Designing a nanobody against a putative phage tail fiber protein

The target is a putative phage tail fiber protein from Alphaproteobacteria: MLLFSPSTCGFYDRRVHSSVPADAIEVSEAERTAALDALEPGLAIVAGPDGKPMVAPVAPEPEIALALVRARRDQLLRDSDYTQLPDVDMDAELRARWAEYRQTLRDLPLSITDGAPADWPVPPVA

The starting nanobody, numbered sequentially along its chain, is: DVQLQESGGGLVQAGGSLRLSCAASGSILDFLLYGWWRQAPGKEREFVARITINGTIKLADSVKGRFTISIDSAENTLALQMNRLKPEDTAVYYCFAYRLQFYWGQGTQVTVSS

This is the structural model for those sequences.
């Protein structure tokens, strides 16, 4: 029985694979064949809205994509460093919102998933 | 880390045959799709042949009837048998394989003299 996992974007068969992701759903050989037939360089098999395989443009290489996210994260942290200085005249609530924004930035590279664009937080407004 | 290595290229007279092989680090059976592209000097890359894990084969019209693609699981290789070669088949031949992303070999030169 052929399975597809939306989280790994991989195909599995319980008779062949000893470990199958918990989110794997049954798919037909016809569905796998259609996805393979649509594949071309620059494309990848990903999960569609229904959790079934579909073909879509590939994001930049994961190493490069992650490096770009880290670079932008670092710039946004530098731009907001002033909000963390003890001498800045800022009420406690706004200071807490800036701290939360900055923590979201630090955590962002860990939340990057299969080709999805990064979900950049919006800096607080006074 | 996936590495693909082509072999079997070379110089051959028109009408001759060559067999290209592509070895993968790890098991060749781990991939869903395999194939060959080629690039002649001054030309864009051109599809040659592909085979899926379930045995579906597609060939470019220019090579249909002359080229055969296969997976040799015992040898752990992808193969391209090229018969009745013509000068226009002269190119660098790249193997590729797909598992979550495309991987490419470094290429092997095939030269067909008239």
């Amino acid at each position: 029985m052929l399975l597809f996992s939306p989280s790994t974007c991989g195909f599995y068969d319980r008779r062949v694979h000893s470990s199958v992701p918990a989110d794997a759903i049954e798919v037909s050989e016809a569905e796998r064949t259609a996805a393979l037939d649509a594949l071309e360089p620059g494309l990848a098999i990903v999960a569609g809205p229904d959790g079934k395989p579909m073909v879509a443009p590939v994001a930049p290489e994961p190493e490069i994509a992650l490096a770009l996210v880290r670079a932008r994260r670092d710039q946004l942290l530098r731009d907001s460093d002033y909000t963390q200085l003890p001498d800045v005249d800022m009420d406690a609530e706004l200071r807490a919102r800036w701290a939360e924004y900055r923590q979201t930035l630090r955590d962002l590279p860990l939340s990057i998933t299969d080709g999805a664009p990064a979900d950049w937080p919006v800096p607080p407004v006074a | 880390d996936v590495q693909l290595q082509e072999s079997g290229g070379g110089l051959v007279q028109a009408g001759g045959s060559l067999r290209l092989s592509c070895a993968a680090s790890g098991s060749i059976l781990d991939f869903l799709l395999y194939g060959w592209w080629r690039q002649a000097p001054g030309k864009e890359r051109e599809f040659v042949a592909r085979i899926t894990i379930n045995g579906t084969i597609k060939l470019a019209d220019s090579v249909k009837g002359r080229f055969t693609i296969s997976i040799d699981s015992a040898e752990n290789t992808l193969a391209l048998q090229m018969n009745r070669l013509k000068p226009e088949d002269t190119a660098v031949y790249y193997c590729f394989a797909y598992r979550l992303q495309f991987y490419w070999g470094q290429g092997t030169q095939v030269t067909v003299s008239s």

All structures and binding effects here are computed rather than measured, and may be mistaken.

If the binder adopts p.Ile53Met, p.Tyr98Asp and p.Leu100Pro, are they predicted to be worth keeping? No, modelled binding declines sharply. In the starting design, Tyr98 in CDR3 rests against the target's Leu39, Ala44 and Ile45 and hydrogen bonds to the Ile45 backbone, while Ile53 and Leu100 only graze the target. The variant has no reliable placement. Putting a charge on a hydrophobic patch may be costly, and proline may distort the loop.

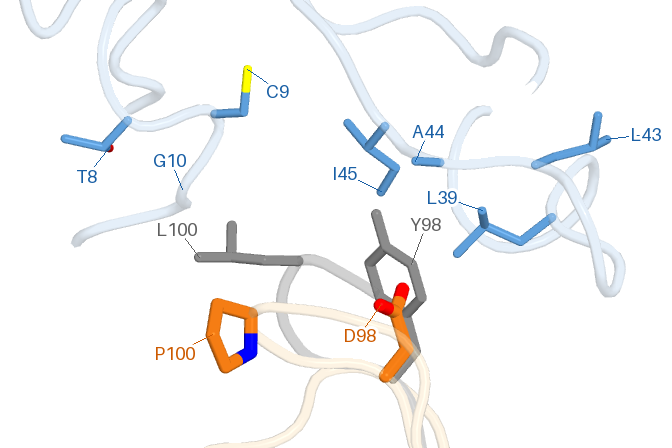
Close-up of p.Tyr98Asp and p.Leu100Pro overlaid on the earlier pose near target Leu39, Ala44 and Ile45, with old side chains gray, new ones orange and target residues blue. These views use one predicted model apiece and draw its polar contacts as dashes; the description keeps to bonds found in a majority of the models.

Is the combination of p.Leu33Asn, p.Asn54Tyr and p.Tyr98Phe predicted to be deleterious to binding? Yes, severely. Leu33 in CDR1 lies against the target's Leu39, and Asn54 in CDR2 hydrogen bonds to its Thr33. A less hydrophobic residue at 33, a bulkier one at 54 or the missing hydroxyl at 98 could each contribute, but the variant's position is too uncertain to tell.

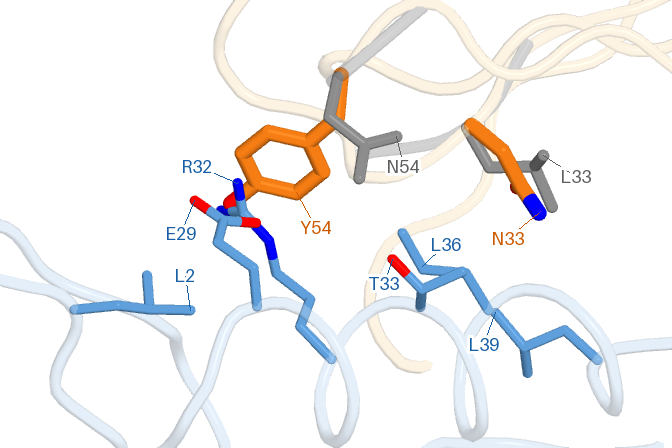
Close-up of p.Asn54Tyr and p.Leu33Asn overlaid on the earlier pose, with target Thr33, Leu36 and Leu39.

Is predicted binding preserved in the variant with p.Leu32Phe, p.Arg50Ile and p.Leu100Phe? No, it is greatly reduced. Leu32 in CDR1 nestles against the target's Phe11 and Leu36, and Arg50 in CDR2 hydrogen bonds to the backbone of target Leu36 and Leu39. Isoleucine's side chain cannot make such bonds, and the new rings may crowd the interface, though no trustworthy complex emerges to show it.

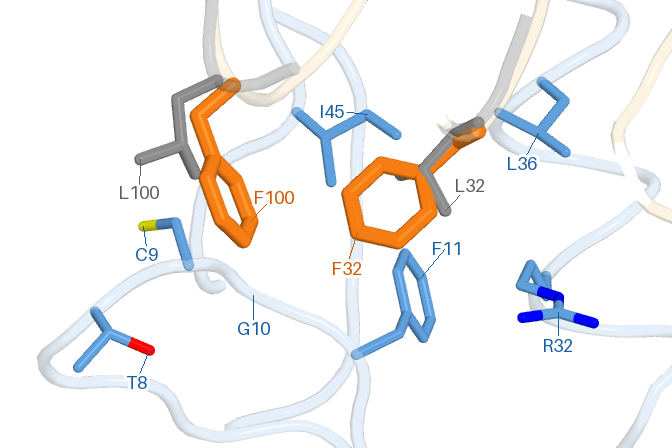
Close-up of p.Leu32Phe and p.Leu100Phe overlaid on the earlier pose, with target Gly10, Phe11 and Leu36.

In which direction do p.Leu33Lys, p.Thr52Leu and p.Asn54Asp shift predicted affinity? Upward, and this variant becomes the running best. Lys33 keeps the old contact with the target's Leu39 and takes over the backbone hydrogen bonds to Leu36 and Leu39, while the binder's Arg50 switches to a salt bridge with target Asp37. Leu52 meets target Leu36 as threonine did, and Asp54 retains the bond to target Thr33. Lysine plausibly suits this spot because its carbon chain covers hydrophobic surface while its amine reaches carbonyls at a helix end, but the gain belongs to the three replacements together.

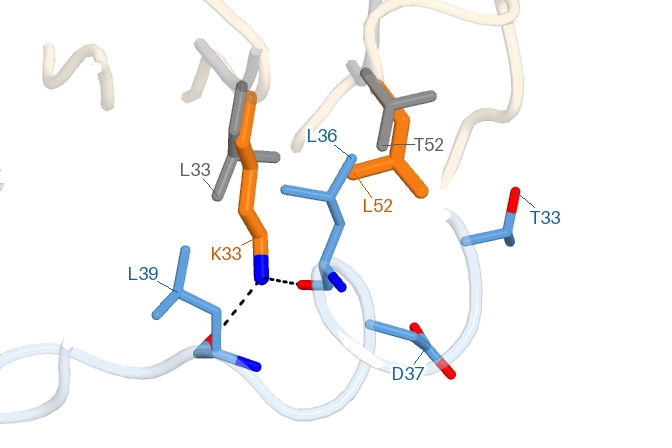
Close-up of p.Leu33Lys and p.Thr52Leu, with target Thr33, Leu36, Asp37 and Leu39.

Would p.Arg50Asp, p.Tyr98Asn and p.Leu100Thr be worth keeping for predicted binding? No, it falls far below that of the running best, with no dependable binding arrangement. Aspartate at 50 could repel the target's Asp37, with which arginine pairs. Asparagine at 98 also offers much less surface than tyrosine to the patch around target Ile45.

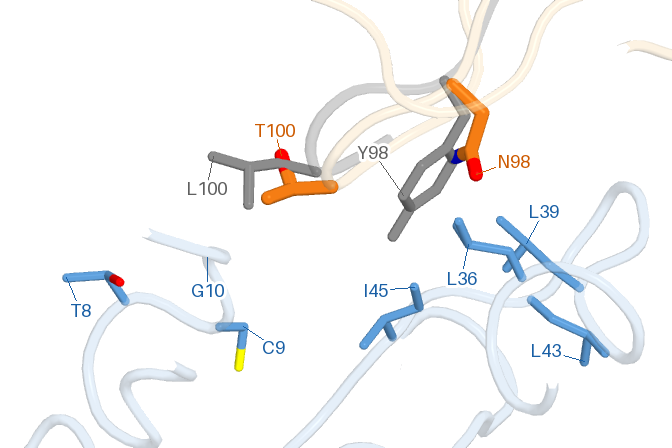
Close-up of p.Tyr98Asn and p.Leu100Thr overlaid on the earlier pose, with target Gly10, Leu39 and Ile45.

Are p.Leu32Asp and p.Leu52Glu expected to harm binding? Yes, badly. Both binder leucines touch the target's Leu36, and Leu32 also meets its Phe11. The variant cannot be placed with confidence, probably because carboxylates are costly to bury against hydrophobic side chains.

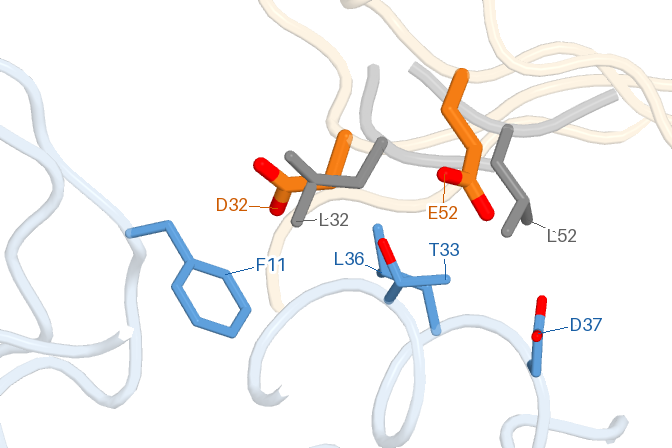
Close-up of p.Leu32Asp and p.Leu52Glu, with target Phe11, Leu36 and Asp37.

Does modelled binding survive p.Arg50His, p.Leu100Ile and p.Phe102Val? No, it is much reduced, and the complex is poorly defined. Phe102 in CDR3 spreads over the target's loop at Leu39, Glu40 and Pro41, which a small valine is unlikely to cover. Histidine at 50 is also a poor stand-in for arginine in the salt bridge.

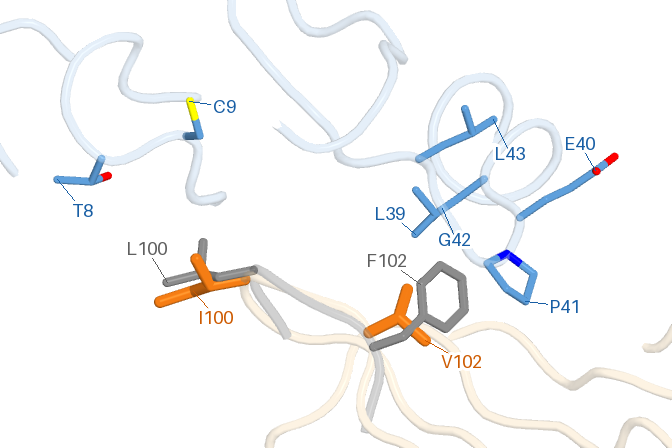
Close-up of p.Phe102Val and p.Leu100Ile, with target Leu39, Glu40 and Pro41.

Which way does predicted affinity move with p.Leu32Asn, p.Leu100Val and p.Phe102Glu? Steeply downward. Leu32, beside target Phe11, and Phe102, over target Pro41, both give way to polar residues, and no convincing complex forms. Lost hydrophobic contact is a likely cause, with the change at the marginal position 100 hard to judge.

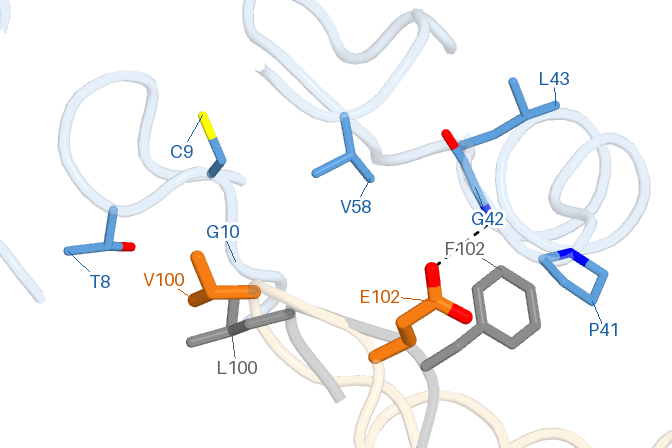
Close-up of p.Phe102Glu and p.Leu100Val, with target Pro41, Gly42 and Leu43.

If p.Leu32Tyr, p.Leu52Ile and p.Phe102Asn are adopted, does the prediction support keeping them? No, computed binding declines greatly. Tyr32 keeps the contacts with target Phe11 and Leu36, reaches Gly10 and hydrogen bonds to the Phe11 backbone. Ile52 stays against target Leu36, and the binder's Lys33 and Ile53 gain contact with target Leu36 and Arg32, respectively. Asn102 bonds to the target's Leu43 backbone but gives up the ring's hold on Leu39, Glu40 and Pro41. That loss may outweigh the additions, so new hydrogen bonds alone are no assurance of improvement.

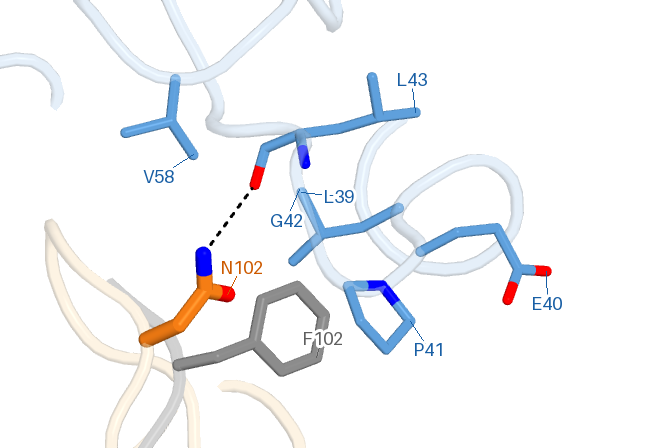
Close-up of p.Phe102Asn, with target Leu39, Glu40, Pro41 and Leu43.

Is pairing p.Leu100Tyr with p.Phe102Leu deleterious to predicted binding? Yes, strongly, and the variant's placement is unreliable. Leucine at 102 remains hydrophobic but lacks a flat face for the target's Pro41, so shape may matter here. Tyrosine could also be too bulky where Leu100 brushes target Thr8, Cys9, Gly10 and Ala44.

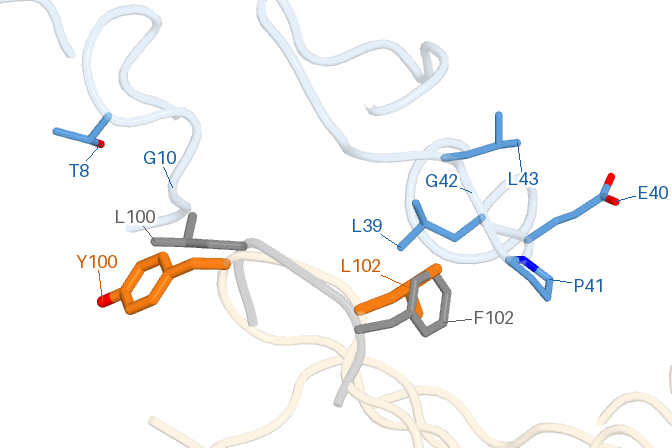
Close-up of p.Phe102Leu and p.Leu100Tyr, with target Thr8, Gly10, Leu39 and Pro41.

Is binding expected to be preserved with p.Ile53Leu, p.Tyr98Trp and p.Phe102Leu? No, it is heavily reduced, with no settled pose. Ile53 in CDR2 only skims the target's Arg32 and Leu36, so suspicion falls more on CDR3. Tryptophan may not fit tyrosine's place beside target Ala44 and Ile45, and the ring at 102 is again missing.

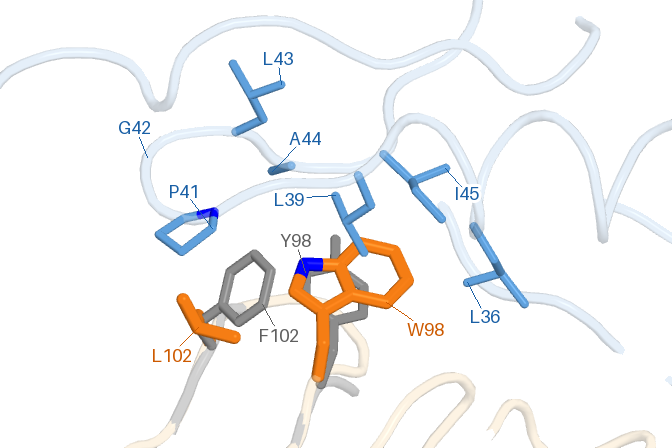
Close-up of p.Tyr98Trp and p.Phe102Leu overlaid on the earlier pose, with target Leu39, Pro41, Ala44 and Ile45.

In which direction do p.Lys33Leu, p.Leu52Ile and p.Asp54Asn shift modelled affinity? Downward, though not drastically. Positions 33 and 54 return to their starting residues. Leu33 touches the target's Leu36 and Leu39 but loses lysine's hydrogen bonds to their backbone, while Ile52 and Asn54 keep the contacts with target Leu36 and Thr33. This points toward a useful role for Lys33 without isolating it.

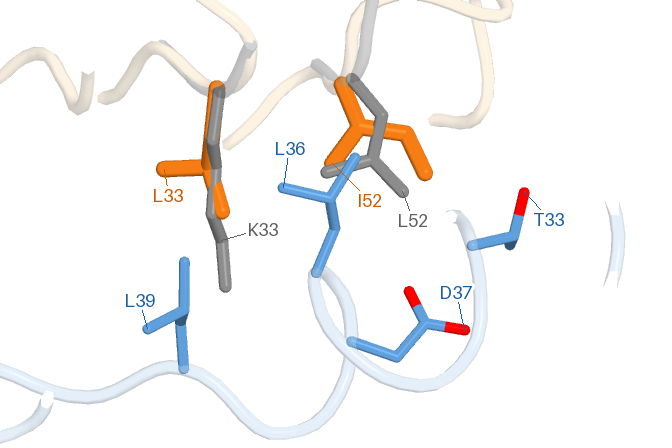
Close-up of p.Lys33Leu and p.Leu52Ile, with target Thr33, Leu36, Asp37 and Leu39.

Would p.Phe31Ile and p.Arg50Asn be worth keeping for predicted binding? Yes, it improves, and this variant becomes the running best. Neither residue at 31, in CDR1, touches the target steadily. Asn50 gives up the salt bridge with target Asp37 and finds no lasting partner, while the binder's Asp30 gains a hydrogen bond to target His17. CDR1 may settle differently, though the contacts do not show which replacement helps. The salt bridge appears dispensable, which weakens it as an explanation for earlier declines.

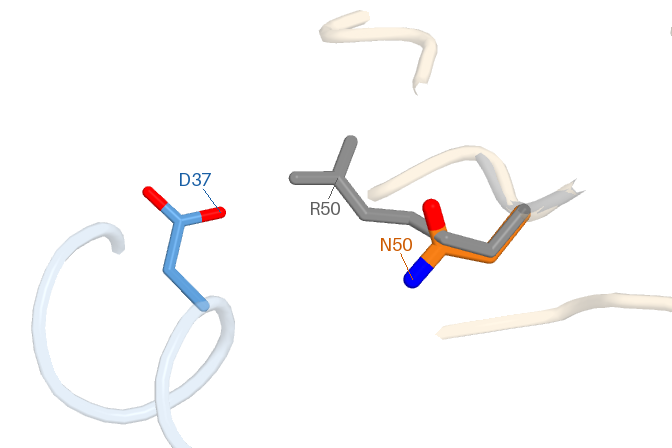
Close-up of p.Arg50Asn, with target Asp37.

Are p.Asp30Glu, p.Leu52Val and p.Leu100Ile predicted to be deleterious? Yes, by a wide margin. Glu30 still hydrogen bonds to the target's His17, and Val52 still meets its Leu36. Ile100 grazes only target Ala44, losing leucine's faint contact with Thr8, Cys9 and Gly10. These small differences do not explain so large a drop.

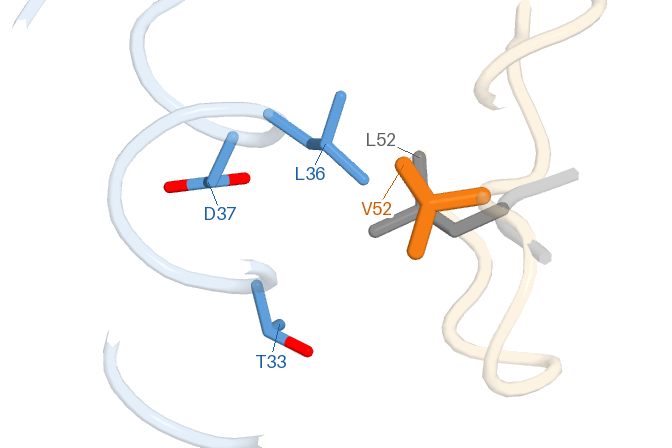
Close-up of p.Leu52Val, with target Thr33, Leu36 and Asp37.

Is predicted binding preserved in the variant with p.Leu29Arg, p.Ile53Val and p.Leu100Asn? Yes, essentially, and the running best stays as it is. Leu29 in CDR1 leans on the target's Val16, whereas Arg29 just brushes its His17. Val53 rests against target Arg32, as Ile53 does in the running best, and Asn100 makes no steady contact. These positions seem to allow some freedom, unless their effects cancel.

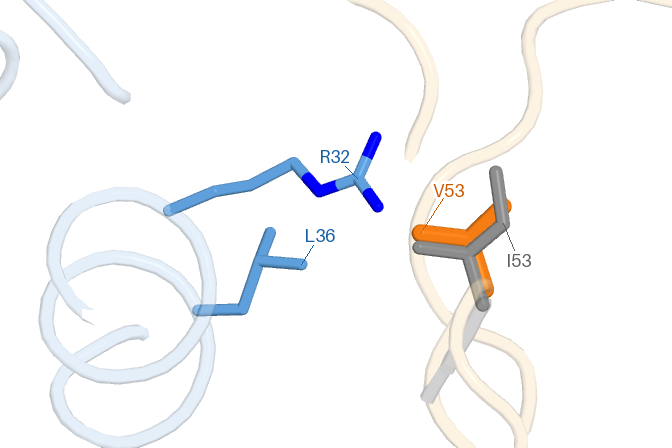
Close-up of p.Ile53Val, with target Arg32 and Leu36.

Which way is affinity expected to shift with p.Ile53Leu, p.Asp54Ser and p.Phe102Asn? Far downward, with no reliable model of the complex. Serine may be too short to keep aspartate's bond to target Thr33, and leucine may sit differently against target Arg32. Removing the ring over target Pro41 is a recurring suspect.

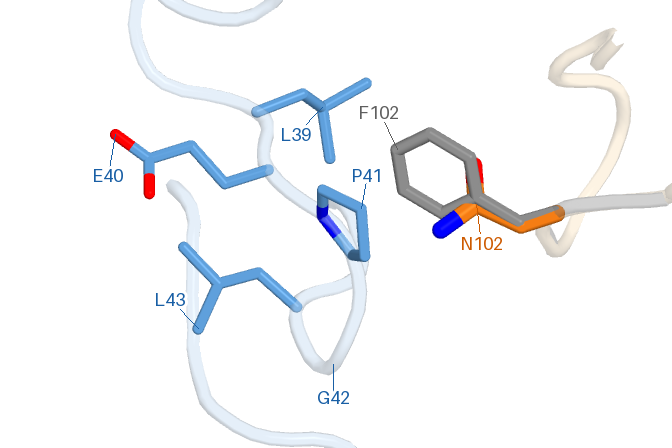
Close-up of p.Phe102Asn overlaid on the earlier pose, with target Leu39, Glu40 and Pro41.

If p.Lys33His, p.Ile53Glu and p.Tyr98Asn are adopted, are they predicted to earn their place? No, modelled binding drops sharply and the pose is uncertain. Histidine probably lacks lysine's reach to the backbone of target Leu36 and Leu39, and asparagine cannot match tyrosine's cover of target Ala44 and Ile45. Glu53 might pair with target Arg32, but nothing shows that it does.

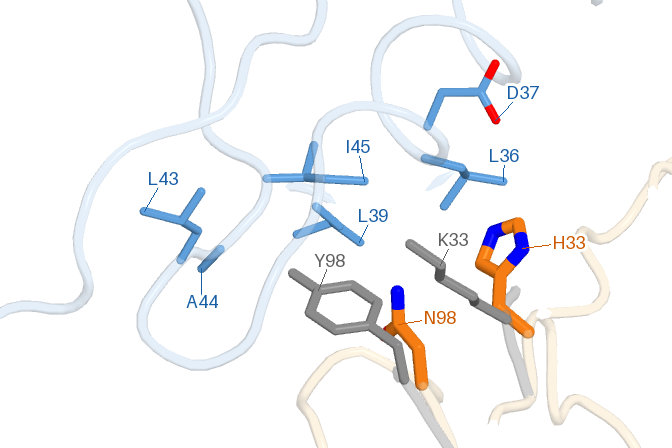
Close-up of p.Tyr98Asn and p.Lys33His overlaid on the earlier pose, with target Leu36, Leu39, Ala44 and Ile45.

Is combining p.Leu32Phe with p.Phe102Ile deleterious to computed binding? Yes, very much so, and the variant finds no well-defined position. A ring replaces the leucine beside target Phe11 and Leu36, while the ring over target Leu39, Glu40 and Pro41 disappears. Both new residues are hydrophobic, suggesting that at least one site also needs a particular shape.

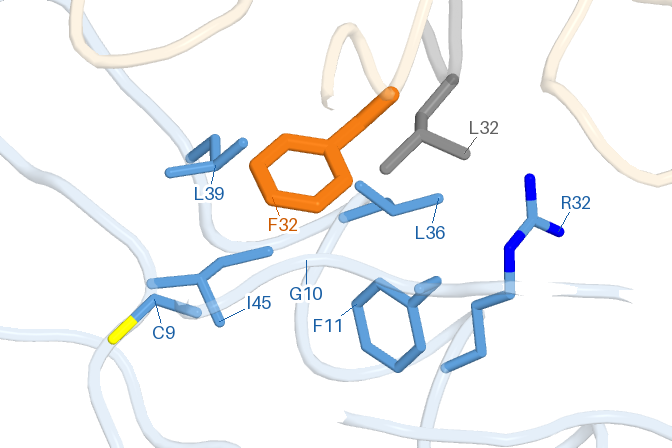
Close-up of p.Leu32Phe, with target Phe11, Leu36 and Leu39.

The overall best design carries p.Phe31Ile, p.Leu33Lys, p.Arg50Asn, p.Thr52Leu and p.Asn54Asp. It is predicted to bind far better than the starting design, and its interface is modelled with moderate confidence.

Its sequence is: DVQLQESGGGLVQAGGSLRLSCAASGSILDILKYGWWRQAPGKEREFVANILIDGTIKLADSVKGRFTISIDSAENTLALQMNRLKPEDTAVYYCFAYRLQFYWGQGTQVTVSS

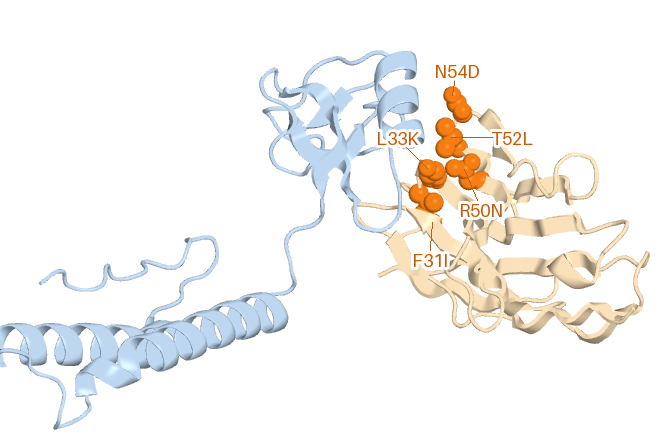
The whole final complex, with the target pale blue, the binder pale orange and the side chains that differ from the start as orange spheres.

The predictions favor a binder that covers the target's hydrophobic surface with closely fitted side chains. In CDR3, that means Tyr98 against target Leu39, Ala44 and Ile45, and Phe102 across target Leu39, Glu40 and Pro41, with the untested framework residues Trp37 and Trp104 also meeting Pro41. In CDR1, it means Leu32 against target Phe11 and Leu36. Every variant altering binder position 32, 98 or 102 fares far worse, although none changes one of them alone.

Around this core, the predictions favor Lys33 reaching the backbone of target Leu36 and Leu39, Leu52 against Leu36, and short hydrogen-bonding side chains, Asp54 and Asp30, at target Thr33 and His17. Binder position 50 needs no salt bridge, and positions 29, 53 and 100 tolerate at least one set of changes. The predictions argue against placing carboxylates on the hydrophobic patches, reshaping Leu32, or trading either CDR3 ring for another side chain, even one that adds a hydrogen bond.